Engineer: The target is a bacterial sensory transduction regulator from Actinomycetes.

Target sequence: MSTTDTPPVTLDRVTEAVQAVGFIPFVSATGQVAAILPNRTVRIAVPEGHPVQGVADYPRFFDPSHADEIASALRRLNASTYLPKVTSAITDTGSIALHLQHTFNWVVGATDAQVNAEVSQFIMASISMMNQLDIMFPDQWTKEAANA

Starting minibinder: MTKREEYIKLLKKYYPDEESYDILEKPGKHFVKNGKPYSADEAYEILIKKTKENPLFLRSFLDFAKSN

A model of the two together, with the target as the first chain:
């Protein structure tokens, strides 16, 4: 239960936190706020009645012939990384997409300092993970390279 | 030339096949300052600046705006 010391975490408070950590916040009608950078979008969803979720979609898509290598690498990343967690999925066109996800533990509310610190941690860790994915997976594994 | 016209010019330069101009009618809905959306010109100015720094910014913004 949220208190006056740890008030509920709202979309407006998350938006202010994104701005406070140095990003221009982008807000949607569907209850999401994003930090947008070249080739990076890191979102925080504030759904009514559900825990706050951090999400990022990795912008490269891979050929399914590399599914086993990708799955093994993601397991190792997840084992050594506190947040975010990375998963893969097959797209409608048969490519492999990667998604980063974190659930914020704010059910009982949070202070502004907690929101700012945890938003900063999620955004920076997600960017860092996507930079690491860029290094780990060669361009030859992408769907673009397989069809070029 | 208006800020909107300048932004559309950048869009056509970098993504000539992009057809989602309607997300540009109210770009301020995607930017918030003190709990209120930016004006359209303020939003265009930000989009122009960021896209000139790196055109991959525009790709990221369009993908977000279309999904949300």
């Amino acid at each position: 239960m949220s208190t006056t010391d740890t008030p509920p975490v709202t979309l407006d408070r998350v938006t202010e936190a994104v701005q406070a950590v140095g990003f221009i916040p982008f807000v949607s009608a569907t209850g999401q706020v994003a930090a947008i950078l070249p080739n990076r979008t890191v979102r925080i969803a504030v759904p009514e009645g559900h825990p706050v979720q951090g999400v990022a979609d990795y912008p490269r898509f891979f050929d399914p012939s590399h599914a086993d290598e990708i799955a093994s690498a993601l397991r190792r990343l997840n084992a050594s990384t506190y947040l975010p967690k990375v998963t893969s999925a097959i797209t409608d066109t048969g490519s492999i997409a990667l998604h980063l996800q974190h659930t914020f533990n704010w059910v009982v509310g949070a202070t502004d300092a907690q929101v700012n610190a945890e938003v900063s941690q999620f955004i920076m860790a997600s960017i860092s993970m996507m930079n690491q994915l860029d290094i780990m997976f060669p361009d030859q594994w992408t769907k673009e390279a397989a069809n070029a | 030339m208006t800020k909107r016209e300048e932004y559309i010019k950048l869009l056509k330069k970098y993504y000539p096949d992009e057809e989602s101009y309607d997300i540009l009618e109210k770009p301020g809905k995607h930017f918030v300052k003190n709990g209120k959306p930016y004006s359209a010109d303020e939003a265009y100015e930000i989009l122009i600046k960021k896209t000139k720094e790196n055109p991959l910014f525009l790709r990221s913004f369009l993908d977000f705006a279309k999904s949300n």

Analyst: All structures and binding effects discussed here come from computation, and none from measurement.

Engineer: The first step is S60A, in the binder's third helix. How does it fare?

Analyst: It is predicted to be neutral. Serine hydrogen-bonds to the target backbone at L37, N39 and R40. Alanine loses those bonds but rests against target N39 and makes a backbone hydrogen bond with T41, while binder F61 picks up target I36. The hydroxyl appears dispensable if the replacement is small. The starting design remains the incumbent, our best so far.

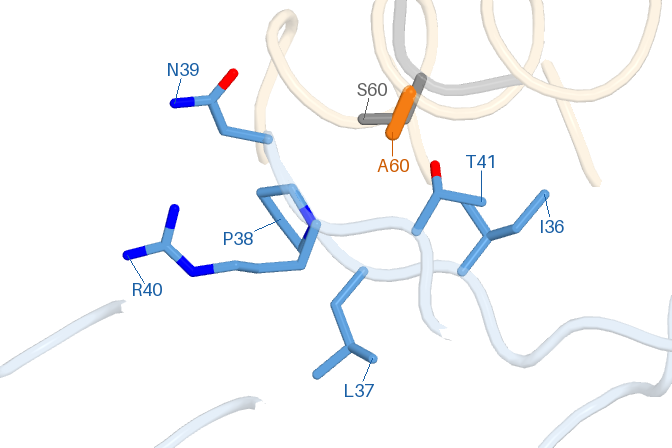
S60A near target L37, N39, R40 and T41, with the old side chain gray, the new one orange and target residues blue. The close-ups each come from a single predicted structure, whose polar contacts are dashed; a bond that most other predictions lack is treated as absent in the text.

Engineer: What about S60W at the same position?

Analyst: That is predicted to be strongly deleterious, and we discard it. The variant has no reliable pose, so its contacts are unknown. Serine sits close against the target backbone, where there is probably no room for an indole ring.

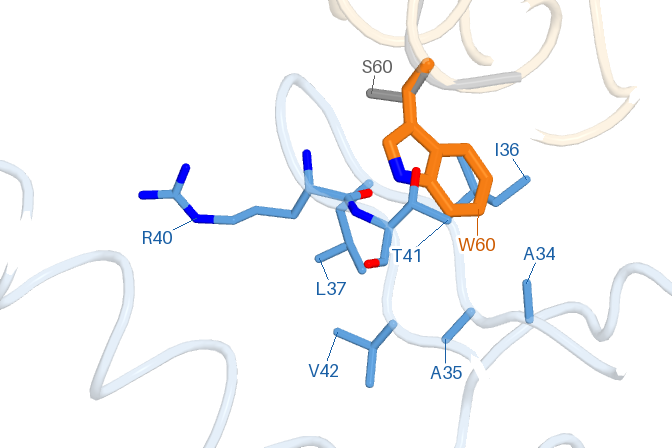
S60W laid onto the earlier design's pose, near target I36, L37, R40 and T41.

Engineer: And N54Y, in the loop before the third helix?

Analyst: The prediction is strongly deleterious here too, so the incumbent stands. Asparagine lies against target P38, whereas the tyrosine variant cannot be placed with confidence. Aromatic rings often stack well on proline, but this one may be too bulky for the spot.

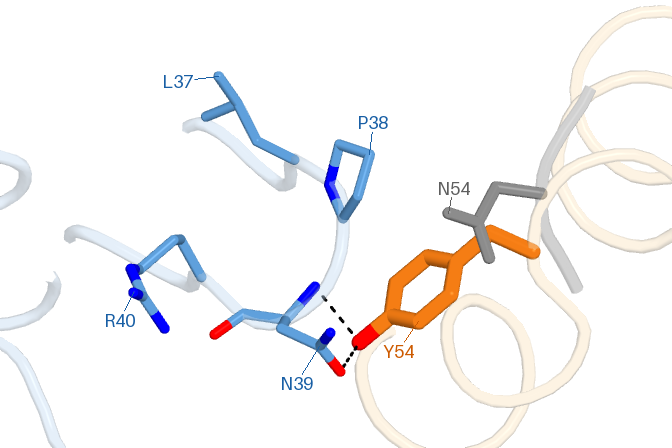
N54Y beside target L37, P38, N39 and R40.

Engineer: What does L56F do in the third helix?

Analyst: It is predicted to be neutral and is not kept. Phenylalanine covers target P38 and N39 just as leucine does, and binder I46 gains a contact with target I24. Either hydrophobic side chain seems adequate on this target loop.

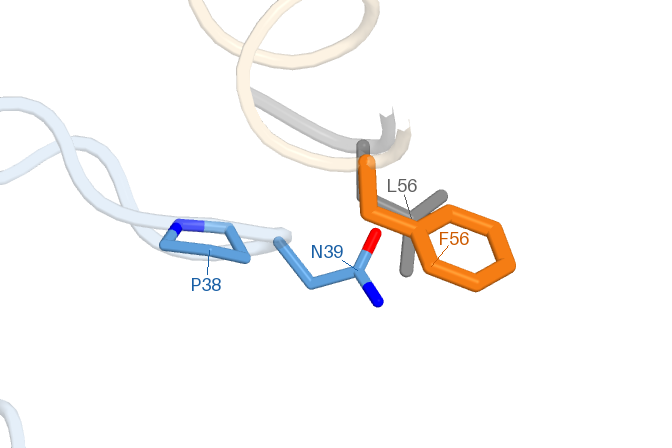
L56F with target P38 and N39.

Engineer: Suppose we combine L56F+F61Y, both in that helix.

Analyst: The pair is also predicted to be neutral, leaving the incumbent in place. Binder F56 again meets target P38 and N39, and Y61 leans on target F26 as phenylalanine did. Binder F64 loses target R43, and binder N68 loses its hydrogen bond to target T30. Since L56F alone changes little, the added hydroxyl at 61 looks tolerated.

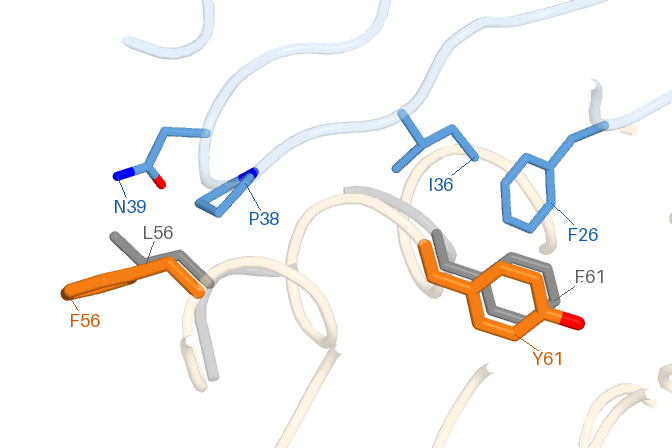
L56F+F61Y with target F26, I36, P38 and N39.

Engineer: Next is K50F+F64T, in the second and third helices.

Analyst: Together they are predicted to be strongly deleterious, and neither is kept. In the incumbent, K50 only grazes target I24, while F64 spreads across target F26, A34, I36, T41 and R43. The variant has no dependable pose. Threonine is too short to cover that strand surface and favors helices less, so I suspect F64T, though the two effects cannot be separated.

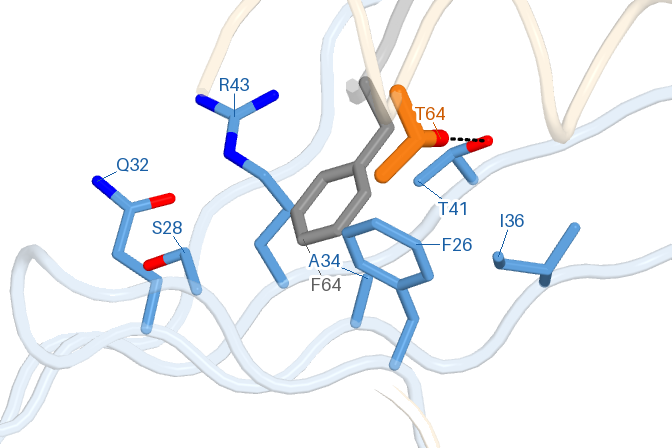
F64T facing target F26, A34, I36, T41 and R43.

Engineer: How does S60P compare with the incumbent?

Analyst: It is predicted to be deleterious, and its placement is uncertain, so serine stays. Proline removes the hydroxyl that bonds to the target backbone, but so does alanine, without penalty. A likelier cause is that proline lacks a backbone NH and distorts the helix.

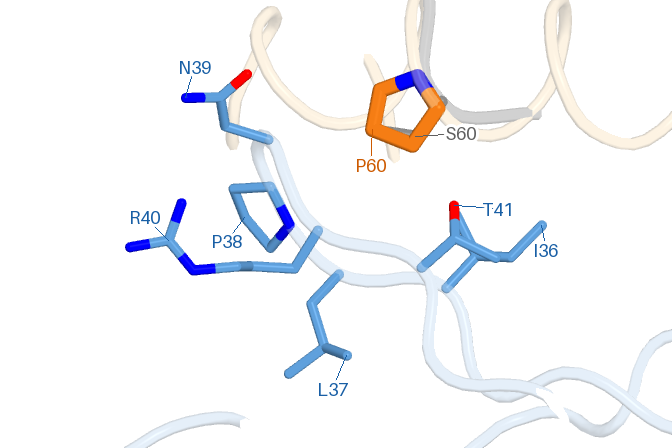
S60P near target L37, N39, R40 and T41.

Engineer: What happens with F31Y+F61K, in the binder's long loop and third helix?

Analyst: We drop that pair, which is predicted to be strongly deleterious. Originally binder F31 contacts target I24 and F26, and binder F61 also meets target F26. No trustworthy pose emerges for the variant. Both substitutions bring polar groups to a hydrophobic patch, where shedding water would be costly, and either could be responsible.

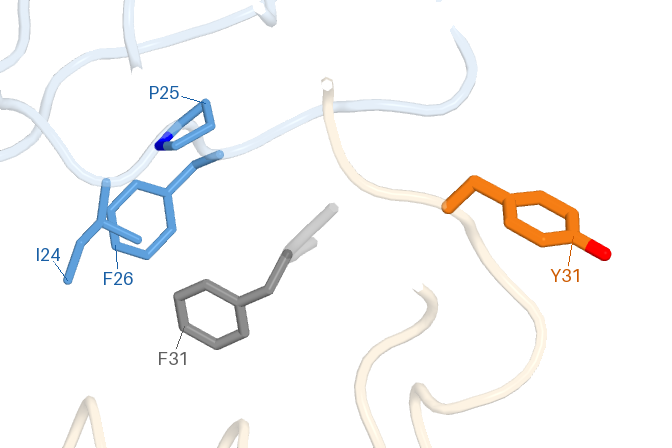
F31Y laid onto the earlier design's pose, beside target I24, P25 and F26.

Engineer: And S60W+N68I, which also changes the binder's last residue?

Analyst: It is predicted to be strongly deleterious, with no well-defined pose, and the incumbent holds. Binder N68 touches target S28 and hydrogen-bonds to T30, a bond that an isoleucine side chain cannot make. However, S60W alone already carries a large predicted penalty, so we learn little about N68I.

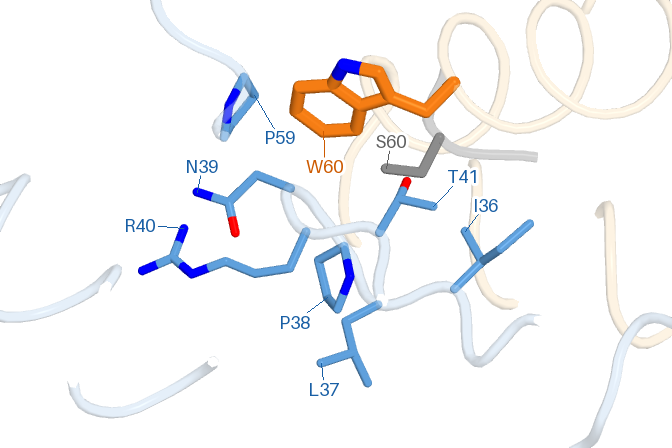
S60W near target I36, L37, N39, R40 and T41.

Engineer: What about the loop substitutions F31Y+N54Y?

Analyst: They are predicted to be deleterious and are set aside. The original residues contact target I24 and F26 from position 31, and target P38 from position 54, but the new contacts are unresolved. N54Y could account for the loss. The penalty is milder than for N54Y alone, though with both poses uncertain I would not infer that F31Y helps.

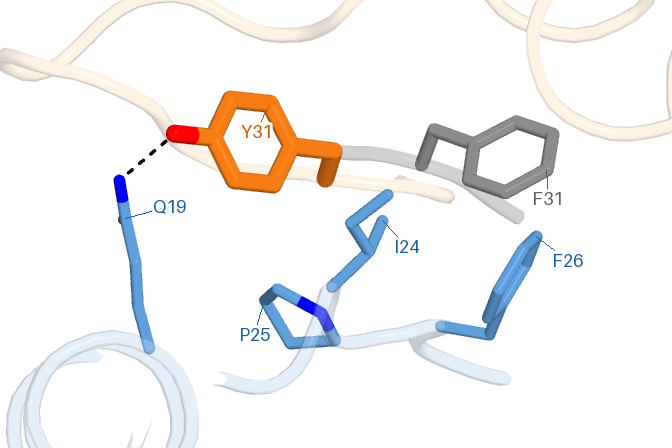
F31Y beside target Q19, I24, P25 and F26.

Engineer: Now take V32M+N68Y, in the long loop and at the C-terminus.

Analyst: This step is predicted to be beneficial and becomes the incumbent. Valine touches target T15 and V27, while methionine here retains only V27. At 68, asparagine's contacts with target S28 and T30 become backbone hydrogen bonds. The tyrosine also lies against target Q32 and R43 and hydrogen-bonds to target R43 and D57. A ring tipped with a hydroxyl suits that polar patch, offering both surface and a bonding partner. That suggests N68Y contributes, but neither substitution is tested alone.

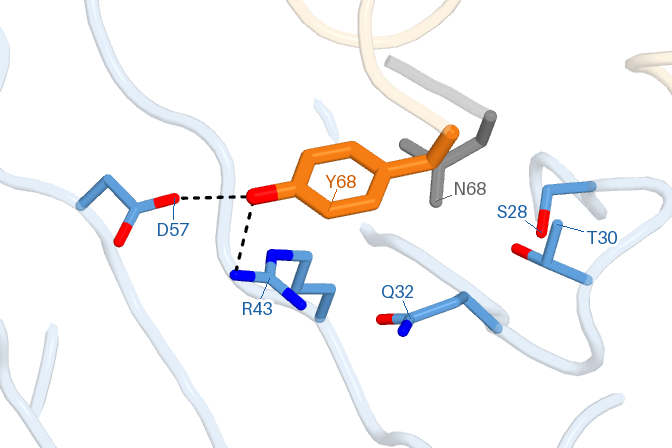
N68Y among target S28, T30, Q32, R43 and D57.

Engineer: On that background, what does F57L do in the third helix?

Analyst: The predicted effect is strongly deleterious, so phenylalanine stays. Binder F57 nestles among target F26, I36, L37 and P38, and with leucine the pose becomes unreliable. Hydrophobicity alone seems insufficient, and the site probably needs the reach and flat face of the ring.

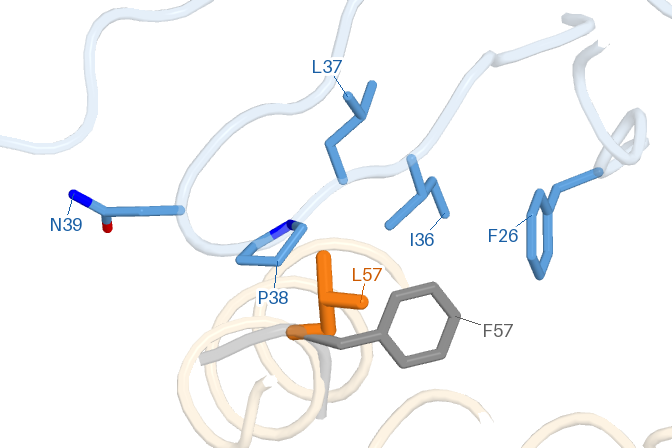
F57L laid onto the earlier design's pose, near target F26, I36, L37 and P38.

Engineer: And F31W, in the long loop?

Analyst: It is predicted to be strongly beneficial, giving a new incumbent. Tryptophan keeps phenylalanine's contacts with target I24 and F26 and extends to I36, which binder F64 gives up. Binder L24 and K29 now reach target F26, and binder G28 forms a backbone-to-backbone hydrogen bond with target A29. The gain may come from both the larger ring and the loop settling more closely onto the target.

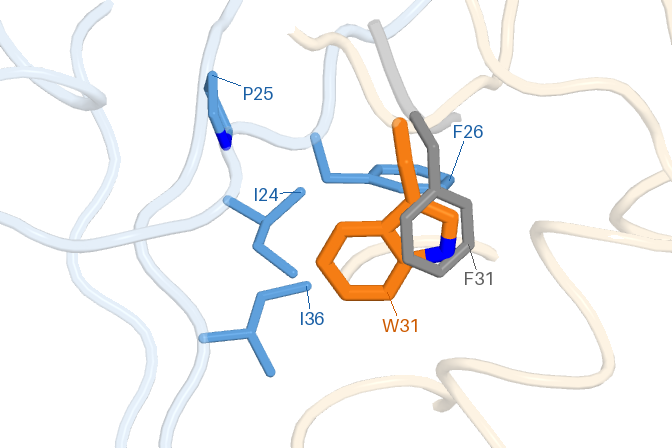
F31W with target I24, P25, F26 and I36.

Engineer: Then comes K29Y+W31F, in the same loop.

Analyst: That combination is predicted to be beneficial, and it is carried forward. Lysine touches only target F26, whereas tyrosine spans F26, S28 and A29. Back as phenylalanine, binder 31 keeps target I24 and F26 but releases I36, and binder A65 loses target F26. This design differs from the V32M+N68Y incumbent only by K29Y, so the predicted gain over that earlier design belongs to the tyrosine. A large aromatic at either 29 or 31 may help seat the loop around target F26.

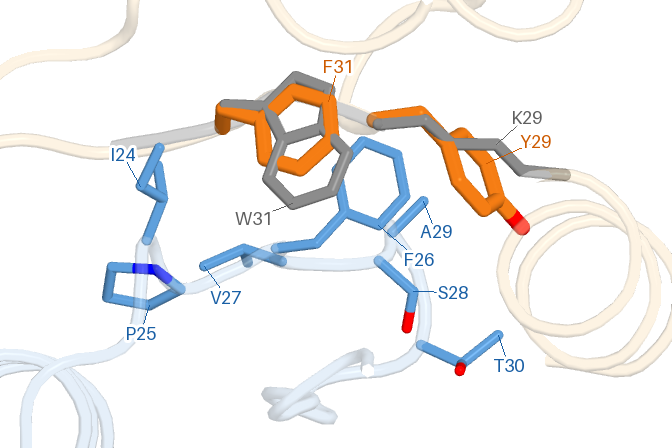
K29Y+W31F with target I24, F26, S28 and A29.

Engineer: What does N54S do in the loop before the third helix?

Analyst: It is predicted to be neutral, so asparagine is retained. Serine touches target P38 just as asparagine does. Taken with the tyrosine result, this suggests that a compact side chain is enough and the amide is not required.

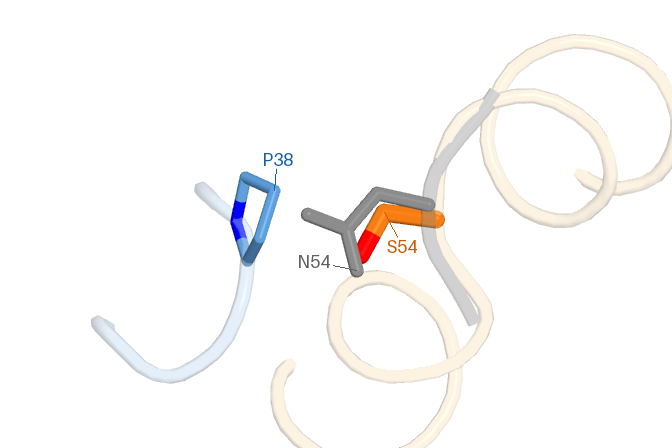
N54S beside target P38.

Engineer: And Y29H+F61W, in the long loop and third helix?

Analyst: The pair is predicted to be deleterious and is not adopted. Histidine still meets target F26, S28 and A29, and tryptophan keeps phenylalanine's partners, target F26 and I36. The contacts therefore do not explain the loss, and neither substitution can be singled out.

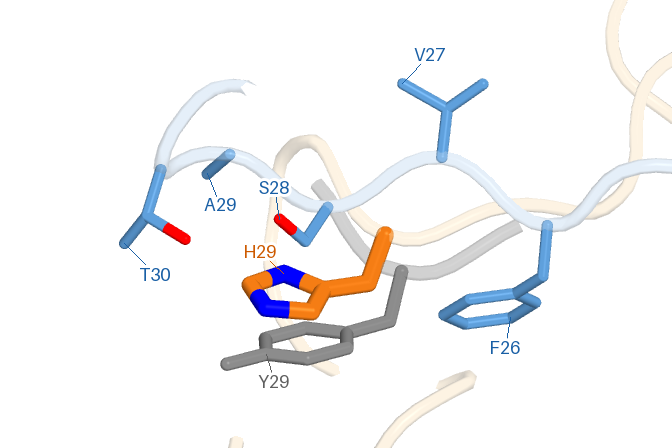
Y29H near target F26, S28 and A29.

Engineer: Which design comes out best overall?

Analyst: The one carrying K29Y+V32M+N68Y, which has a confidently modelled interface and is predicted to bind far better than the start.

Final sequence: MTKREEYIKLLKKYYPDEESYDILEKPGYHFMKNGKPYSADEAYEILIKKTKENPLFLRSFLDFAKSY

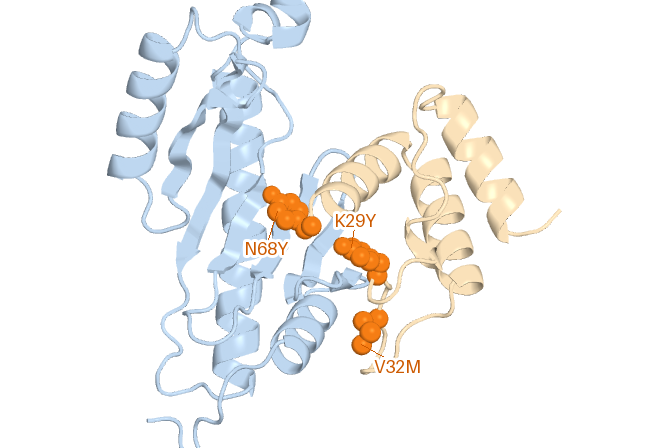
The final complex, with the target pale blue, the binder pale orange and side chains that differ from the start as orange spheres.

Engineer: So what does this target want from a binder?

Analyst: The predictions favor aromatic cover for the hydrophobic patch formed by target I24, F26 and I36. The binder's long loop supplies Y29 and F31, with tryptophan at 31 favored when 29 is lysine. Binder G28, H30 and M32 secure that loop through backbone hydrogen bonds to target A29, V27 and P25. The third helix adds F57, F61 and F64, with tyrosine tolerated at 61. At the polar edge, binder Y68 reaches target R43 and D57, though its predicted benefit is shared with M32.

Near the target's P38 loop, the predictions favor serine or alanine at binder 60, asparagine or serine at 54, and leucine or phenylalanine at 56. They argue against tryptophan or proline at 60, tyrosine at 54 and leucine at 57. Lysine at 61, threonine at 64 and Y29H+F61W also look risky, although that evidence comes only from paired substitutions.